Side-chain substitutions in a minibinder against an archaeal peroxiredoxin

The target is a thioredoxin-dependent peroxiredoxin from a Candidatus Methanomethylophilaceae archaeon.

Target sequence: MEIGERFPDYVLTDDTGAEFDSRSMAGKRYVLYFYPKDNTGGCTTEAKEFTAASPDLADIGVEVIGVSRDSTASHQRFKEKQGLGIRLLTDADHTLMEKVGAWGLKTNYGKTFEGVKRTTFIIGKDGNVEAVWNNVKVAGHVAKVVEKARSLQ

Starting binder sequence: DKEIIARIIRKIYHKIIQQIPDAFEEVIDELKKRSKSEEDKEALKEIEMDFYYEIEDLNEQLETFIKELLQ

Predicted structure:
């Protein structure tokens, strides 16, 4: 997906087991990031850095929301174990991930497989994409997202 | 020279780590051939995906270490 495109409407289960409807975010800017799997090193670092940044983002009216294929129970354990303060959503069948380009073919050591592509969006108050990072490397990423979110004020 | 050291570390790491995917694929391919149900085949795809997420994570840890070494 590209800057200026309308992000698709979606309904996913959040980490409390409640329904999260993307339309509830109308009028609110938010960070939506896609990650491969709970409790892996890179995913843990990314979630902890977003948690640490979330007070600064909240000061400018921006929420951070993570999406993975992991179950609600896995998300709850991940949040408890790692002390995370961000909302996590479940896209178990990778349908949203496919729609937005966060799912596809990956190659590692000459082997090709389908999987989650680490992807981050900033979605504006009107529901349009305001920023996108594809094929994210975790080191230094959250700081770039925070800087971009501040520049959009 | 830290750049030369970093290149050597990457070469050694990737040469060693490559052996793990090679062995894993031999086992996965054999299990796929023996699979009788679509449920089992789908479970094997999930295991394969999870394996490569762990490999990606190790590779990112290596690059973080190299960045710190080179600073």
């Amino acid at each position: 997906m590209e800057i200026g495109e309308r992000f698709p409407d979606y309904v996913l289960t959040d980490d409390t087991g409640a329904e999260f409807d993307s339309r509830s975010m109308a009028g609110k800017r938010y960070v939506l990031y896609f990650y491969p799997k709970d409790n892996t090193g890179g995913c843990t670092t990314e979630a902890k850095e977003f948690t640490a940044a979330s007070p600064d983002l909240a000061d400018i009216g921006v929420e951070v929301i993570g999406v993975s294929r992991d179950s609600t129970a896995s998300h709850q354990r991940f949040k408890e174990k790692q002390g995370l303060g961000i909302r996590l959503l479940t896209d178990a069948d990778h349908t949203l991930m496919e729609k937005v380009g966060a799912w596809g073919l990956k190659t590692n050591y000459g082997k090709t497989f389908e999987g989650v592509k680490r992807t981050t969006f900033i979605i504006g108050k009107d529901g349009n994409v305001e920023a996108v990072w594809n094929n994210v490397k975790v080191a230094g990423h959250v700081a770039k997202v925070v800087e971009k979110a501040r520049s959009l004020q | 020279d830290k750049e030369i050291i970093a290149r050597i570390i990457r070469k050694i790491y990737h040469k060693i780590i490559q052996q793990i995917p090679d062995a894993f694929e031999e086992v996965i391919d054999e299990l796929k051939k023996r699979s009788k149900s679509e449920e089992d085949k789908e479970a094997l795809k999930e295991i394969e995906m999870d394996f490569y997420y762990e490999i990606e994570d190790l590779n990112e840890q290596l690059e973080t270490f190299i960045k710190e070494l080179l600073q």

All structures and binding effects described here are computed predictions rather than measurements.

Step 1 introduces Y52H in the binder's second helix, and predicted binding is stronger. Y52 lies against target residues N108, K111 and F113. The smaller histidine keeps the F113 contact and hydrogen-bonds to N108, including through a backbone group. These bonds may outweigh the contacts lost with target K111, V116 and T40. This design becomes the incumbent, the best so far, on which the next substitutions are made.

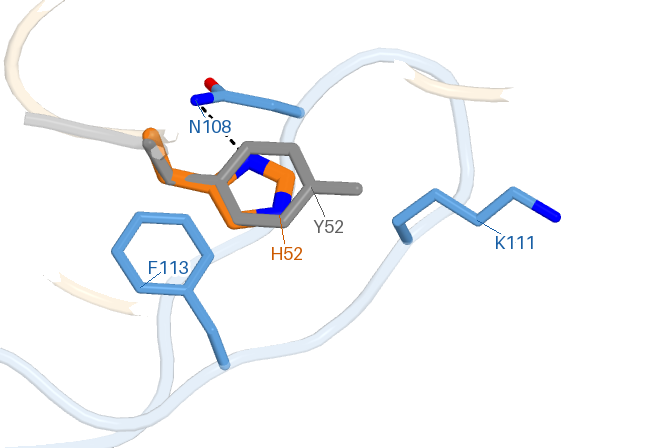
Y52H beside target N108, K111 and F113, with the old side chain gray, the new one orange and target residues blue. These views use one predicted model apiece and draw its polar contacts as dashes; the discussion ignores those that don't recur across predictions.

Step 2 combines M49T and E56I, giving a predicted loss. In the incumbent, M49 rests on target W103 and G115, and E56 forms a salt bridge with target K106. The variant cannot be placed reliably on the target. Threonine shortens a nonpolar side chain and isoleucine removes a charge, so either could be responsible. Both are dropped.

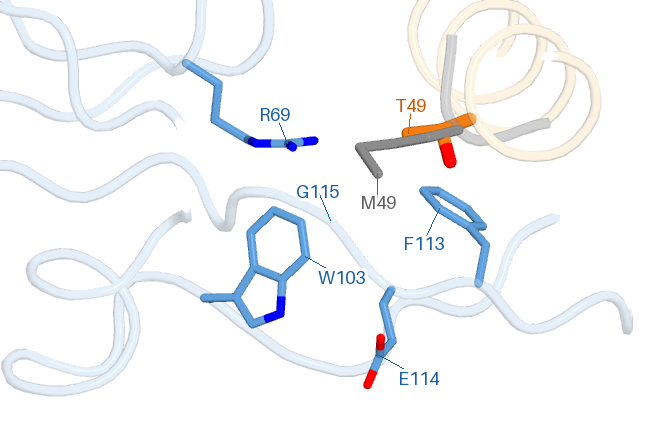
M49T with target W103, F113, E114 and G115.

In step 3, H14T is expected to make a weaker binder. H14, in the first helix, both lies against and hydrogen-bonds to Y109 in a target loop. The variant has no dependable modelled arrangement, but threonine is plausibly too short to replace the ring. H14 stays.

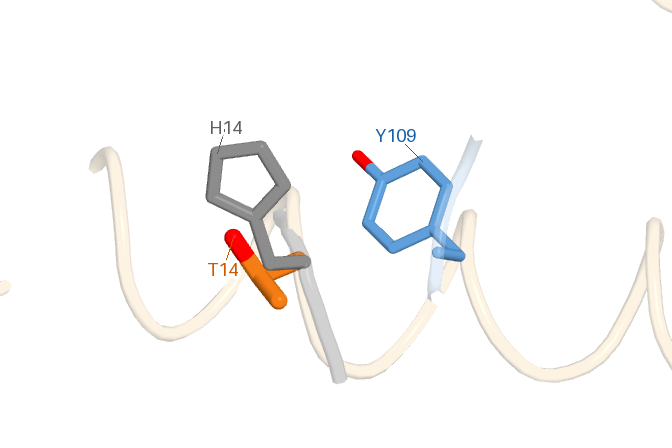
H14T beside target Y109.

Step 4 tests H14R, and predicted binding is weaker. Arginine offers reach and hydrogen-bond donors, yet the model settles on no trustworthy complex. The results at this position suggest that target Y109 favors a compact ring over a side chain that is merely polar. The incumbent stands.

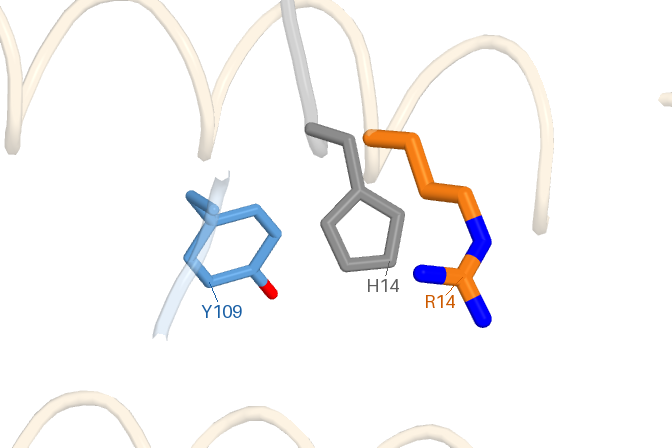
H14R beside target Y109.

Q18F, in step 5, produces a predicted loss and is discarded. Binder Q18 also contacts target Y109, one helical turn from H14. Phenylalanine could in principle stack with tyrosine, but the variant's placement is uncertain. A rigid, bulky ring may fit this spot less well than a flexible polar chain.

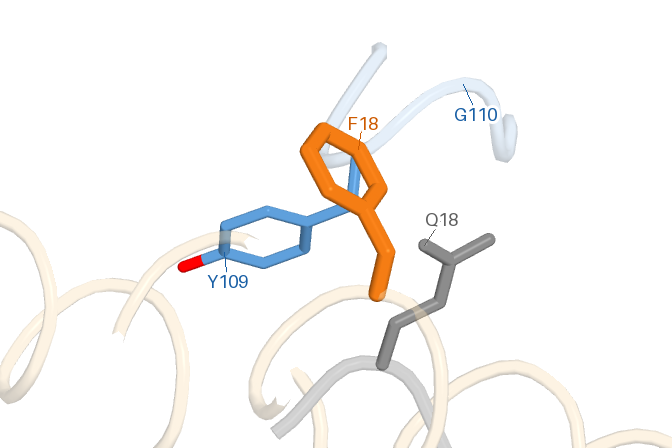
Q18F near target Y109 and G110.

Step 6 pairs H14V with E25D, and the result is expected to be a weaker binder. Valine removes the ring and hydrogen bond facing target Y109, while aspartate shortens the side chain that meets target K111. No reliable complex emerges. The loss agrees with the earlier H14 results, although E25D may contribute, and neither is kept.

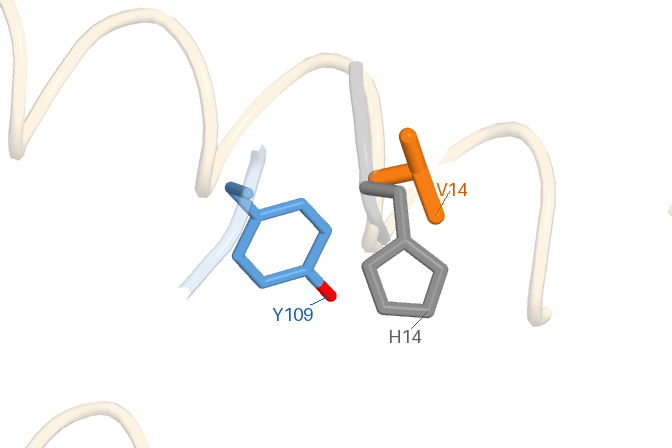
H14V with target Y109.

With Q18E in step 7, predicted binding is essentially unchanged. Glutamate has nearly the shape of glutamine and rests against target Y109 as before. Set beside Q18F, this suggests that shape matters more than charge here. The incumbent keeps Q18.

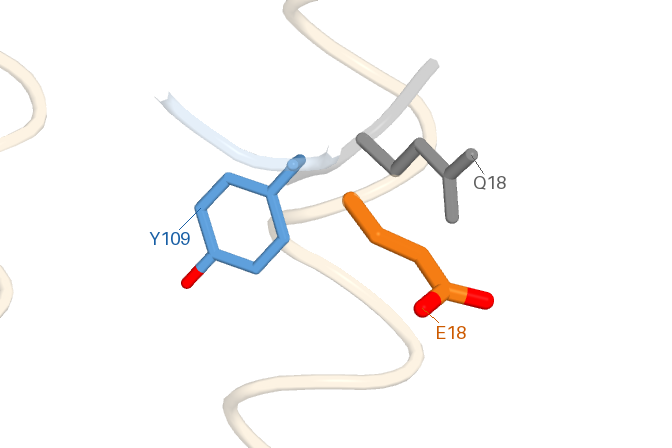
Q18E beside target Y109.

Step 8 makes M49D and D57Q, and predicted binding is much weaker. M49D puts a charge where methionine covers target W103 and G115. D57Q removes the carboxylate that hydrogen-bonds to the backbone of target G41 and G42, at the start of a helix, where a negative charge is generally favorable. Either could be costly, and without a credible model of the complex their effects cannot be separated. Both are rejected.

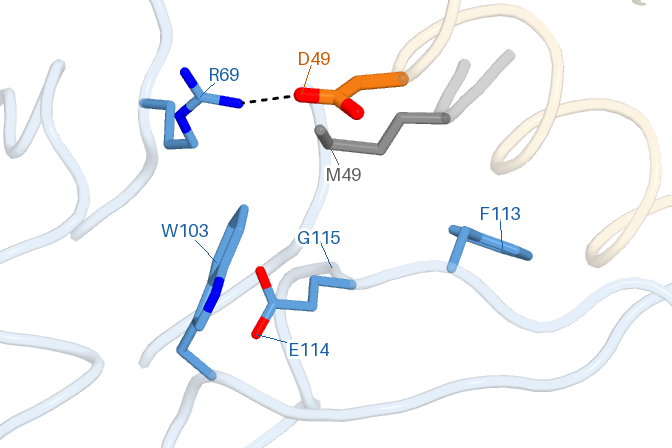
M49D with target W103, F113, E114 and G115.

In step 9, T64M leaves predicted binding about level. Binder T64 has no consistent target contact, whereas the longer methionine reaches target A139. Binder E60 also gains contact with target V138 and a hydrogen bond to the A139 backbone. These additions at the edge of the interface apparently contribute little, and T64 is retained.

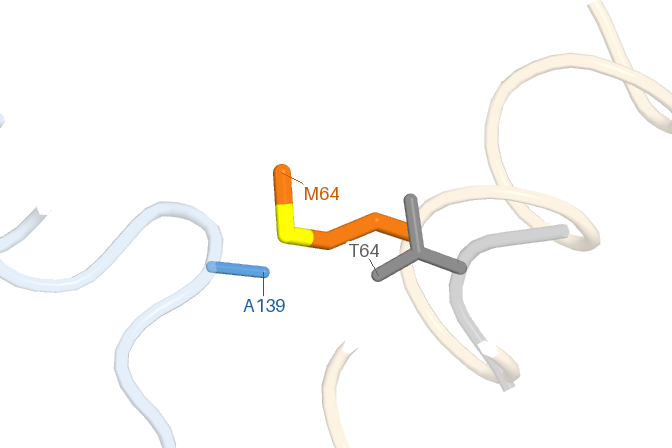
T64M near target A139.

Step 10 combines H52N and E60I for a predicted loss. Asparagine can still form hydrogen bonds but lacks the ring that H52 sets against target F113. Isoleucine replaces a glutamate that only grazes target K137 and V138. The more extensive contacts of H52 make it the likelier source, but the variant's position on the target is unresolved and neither change is isolated. The incumbent remains.

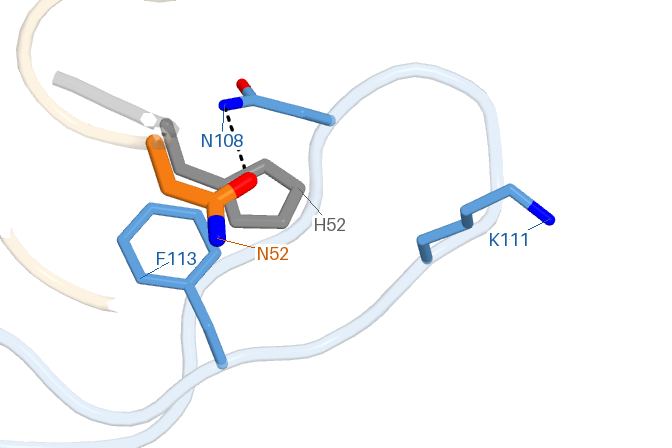
H52N beside target N108, K111 and F113.

Step 11 introduces E48R and N59D, and predicted binding is stronger. Binder E48 has no lasting contact, whereas R48 reaches the target strand, hydrogen-bonding to the T112 backbone and lying against F113. D59 keeps the hydrogen bond that N59 makes to target Y109 and also sits closely against that residue. Elsewhere, binder H52 gains contact with target K111, and binder H14 loses its packing with Y109. Arginine's reach and aspartate's strength as a hydrogen-bond acceptor are both plausible causes. The pair enters the incumbent together.

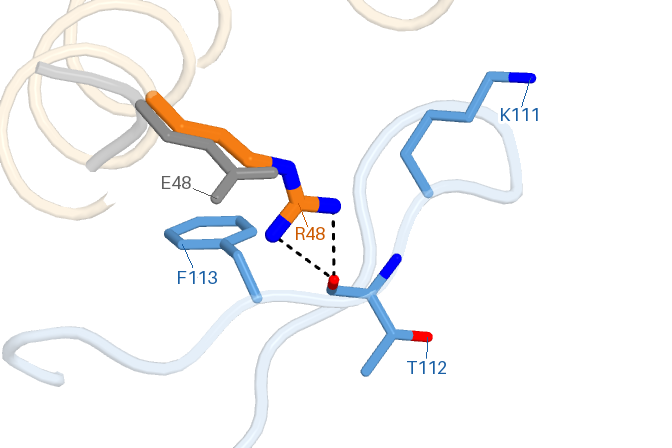
E48R with target K111, T112 and F113.

I55M, in step 12, is expected to give a weaker binder. I55 sits against target Y109, but methionine only brushes N108 and Y109, and binder H52 loses its hydrogen bonds to N108. The branched, less flexible isoleucine may support both the tyrosine and the neighboring polar contacts. It is retained.

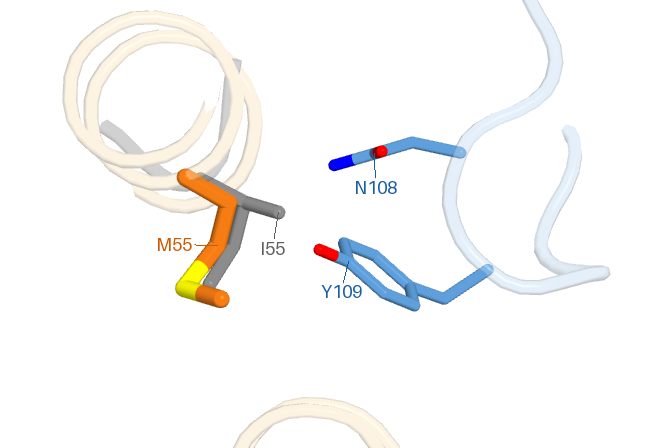
I55M beside target N108 and Y109.

Step 13 makes P21V, with a large predicted gain. P21, in the binder's first helix, touches target Y109, and valine extends that contact to K111. The backbone hydrogen bond between binder H52 and target N108 is lost. Valine probably supplies more useful nonpolar surface, and it restores the backbone NH that proline lacks, which may steady the helix. This design becomes the incumbent.

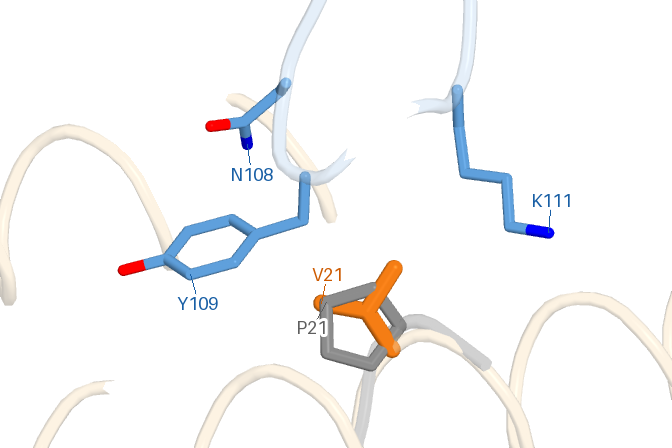
P21V with target N108, Y109 and K111.

Step 14 pairs E25K with T64V, and predicted binding is much weaker. K25 still meets target K111, and V64, like threonine, only skims target A139. Binder E60 even gains a hydrogen bond to the A139 backbone, so the contacts do not explain the loss. Repulsion between K25 and K111 is a reasonable inference, although E25K is not tested alone. Both substitutions are discarded.

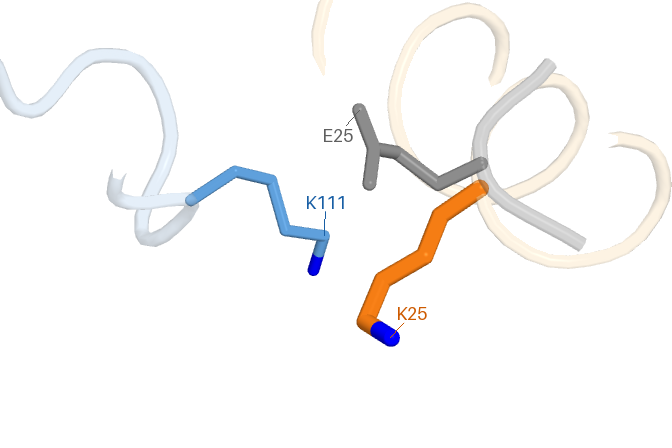
E25K beside target K111.

V21L in step 15 makes no appreciable difference to predicted binding. Leucine keeps the contacts with target Y109 and K111 and adds N108. Binder H52 and E56 gain hydrogen bonds to N108, and binder Y53 reaches target F113. Despite these additions, valine and leucine appear to serve equally well as aliphatic replacements for proline. V21 stays.

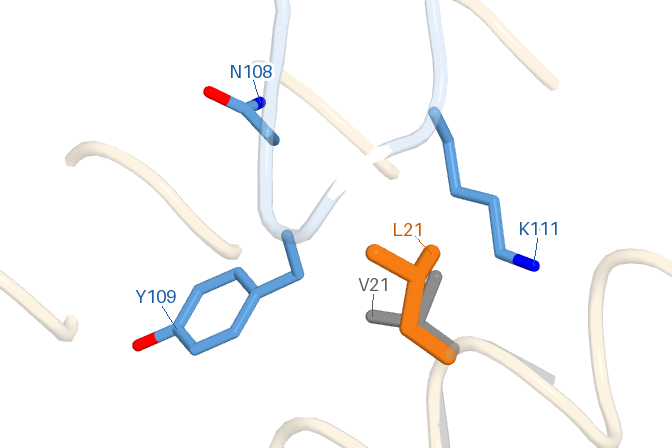
V21L with target N108, Y109 and K111.

Step 16 combines I17M and M49I, and predicted binding holds steady. Binder M17 contacts target Y109 as isoleucine does. I49 touches only F113, whereas M49 in the incumbent spans target W103, F113, E114 and G115. Binder V21 loses contact with K111, but new hydrogen bonds from binder H52 and E56 to N108 may compensate. Position 49 thus seems to tolerate another sizeable nonpolar residue, at least in this pairing. The incumbent is unchanged.

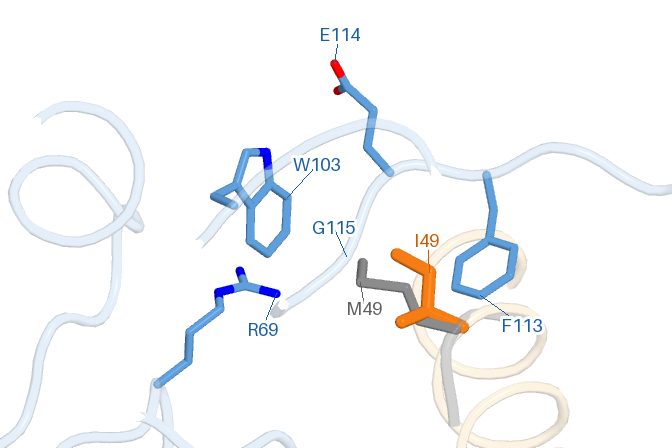
M49I with target W103, F113, E114 and G115.

In step 17, D50Q with D57L yields a predicted loss. Q50 remains against target K37 but gives up the salt bridge. L57 touches target G41 but cannot replace the hydrogen bonds of D57 to the G41 and G42 backbone, or its salt bridge with R118. Proximity alone apparently does not make up for these polar interactions, though the share of each is unknown. Both aspartates are kept.

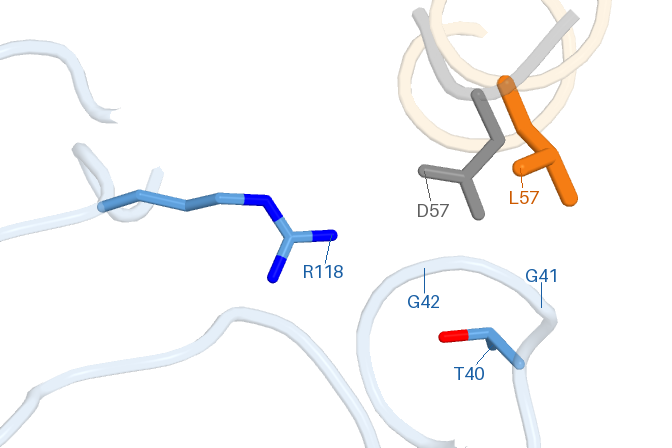
D57L near target T40, G41, G42 and R118.

Step 18 tests K45V, which is neutral for predicted binding. Binder K45 has only a glancing contact with target E114, and valine has no persistent partner. The position appears peripheral, and the substitution is not adopted.

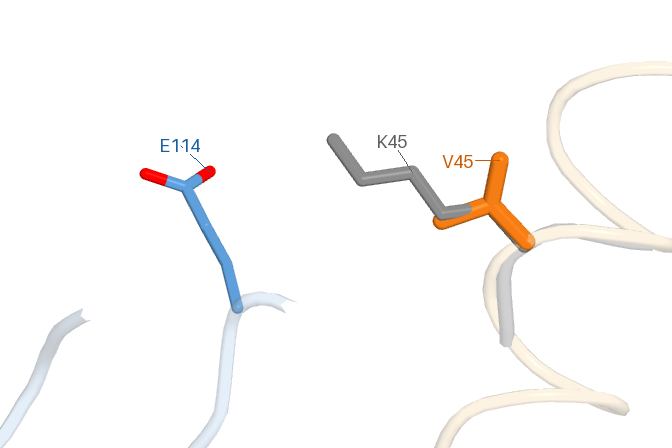
K45V near target E114.

Step 19 makes H14F and E60D, and the variant is expected to bind about as well as the incumbent. F14 exchanges the hydrogen bond to target Y109 for nonpolar contact, consistent with a preference for a ring there. E60 lies against target K137 and hydrogen-bonds to the V138 backbone, while the shorter D60 forms a salt bridge with K137 instead. Binder H52 and E56 gain hydrogen bonds to N108, and V21 loses contact with K111. These exchanges may offset one another, and neither substitution is carried forward.

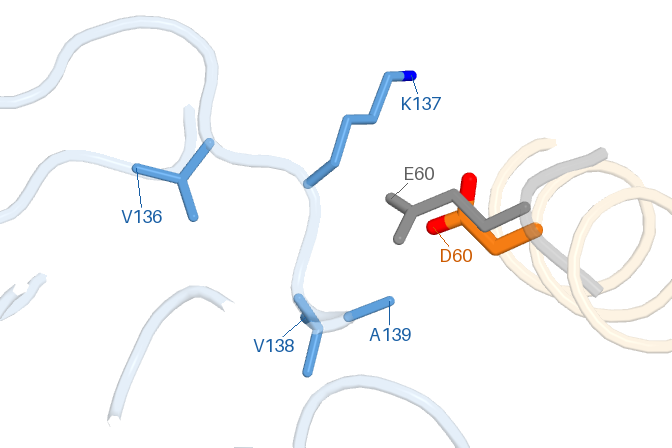
E60D with target K137, V138 and A139.

The best design overall is that of step 13, carrying P21V, E48R, Y52H and N59D. Its interface is modelled with confidence, and its predicted binding is much stronger than that of the starting design.

Final binder sequence: DKEIIARIIRKIYHKIIQQIVDAFEEVIDELKKRSKSEEDKEALKEIRMDFHYEIEDLDEQLETFIKELLQ

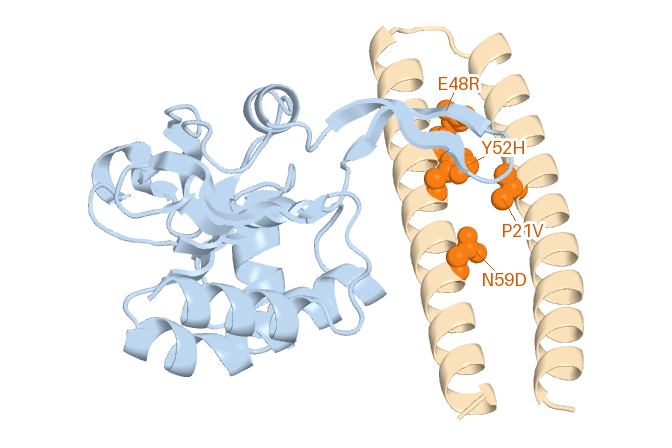
The final complex, with the target pale blue, the binder pale orange and side chains that differ from the start as orange spheres.

The predictions favor a binder that surrounds target Y109 from both helices. Suitable binder residues are a ring at position 14, a nonpolar side chain at 17, glutamine or glutamate at 18, valine or leucine at 21, isoleucine at 55 and a hydrogen-bond acceptor at 59. Along the adjoining target strands, they favor histidine at 52 for N108 and F113, and a sizeable nonpolar residue at 49. Arginine at 48, reaching the T112 backbone, is favored in combination with D59.

Acidic binder residues complement the target's positive charges in the final model: D22 and E25 lie at K111, E46 at R69, D50 at K37, E56 at K106 and E60 at K137, while D57 engages R118 and the G41 and G42 backbone. The predictions argue against proline at 21, threonine or arginine at 14, phenylalanine at 18 and methionine at 55. On the less direct evidence of paired substitutions, they also disfavor lysine at 25, small polar residues at 49 and removal of the charges at 50, 56 and 57. Changes at peripheral positions 45 and 64 bring no predicted benefit, and additional contacts do not by themselves imply stronger predicted binding.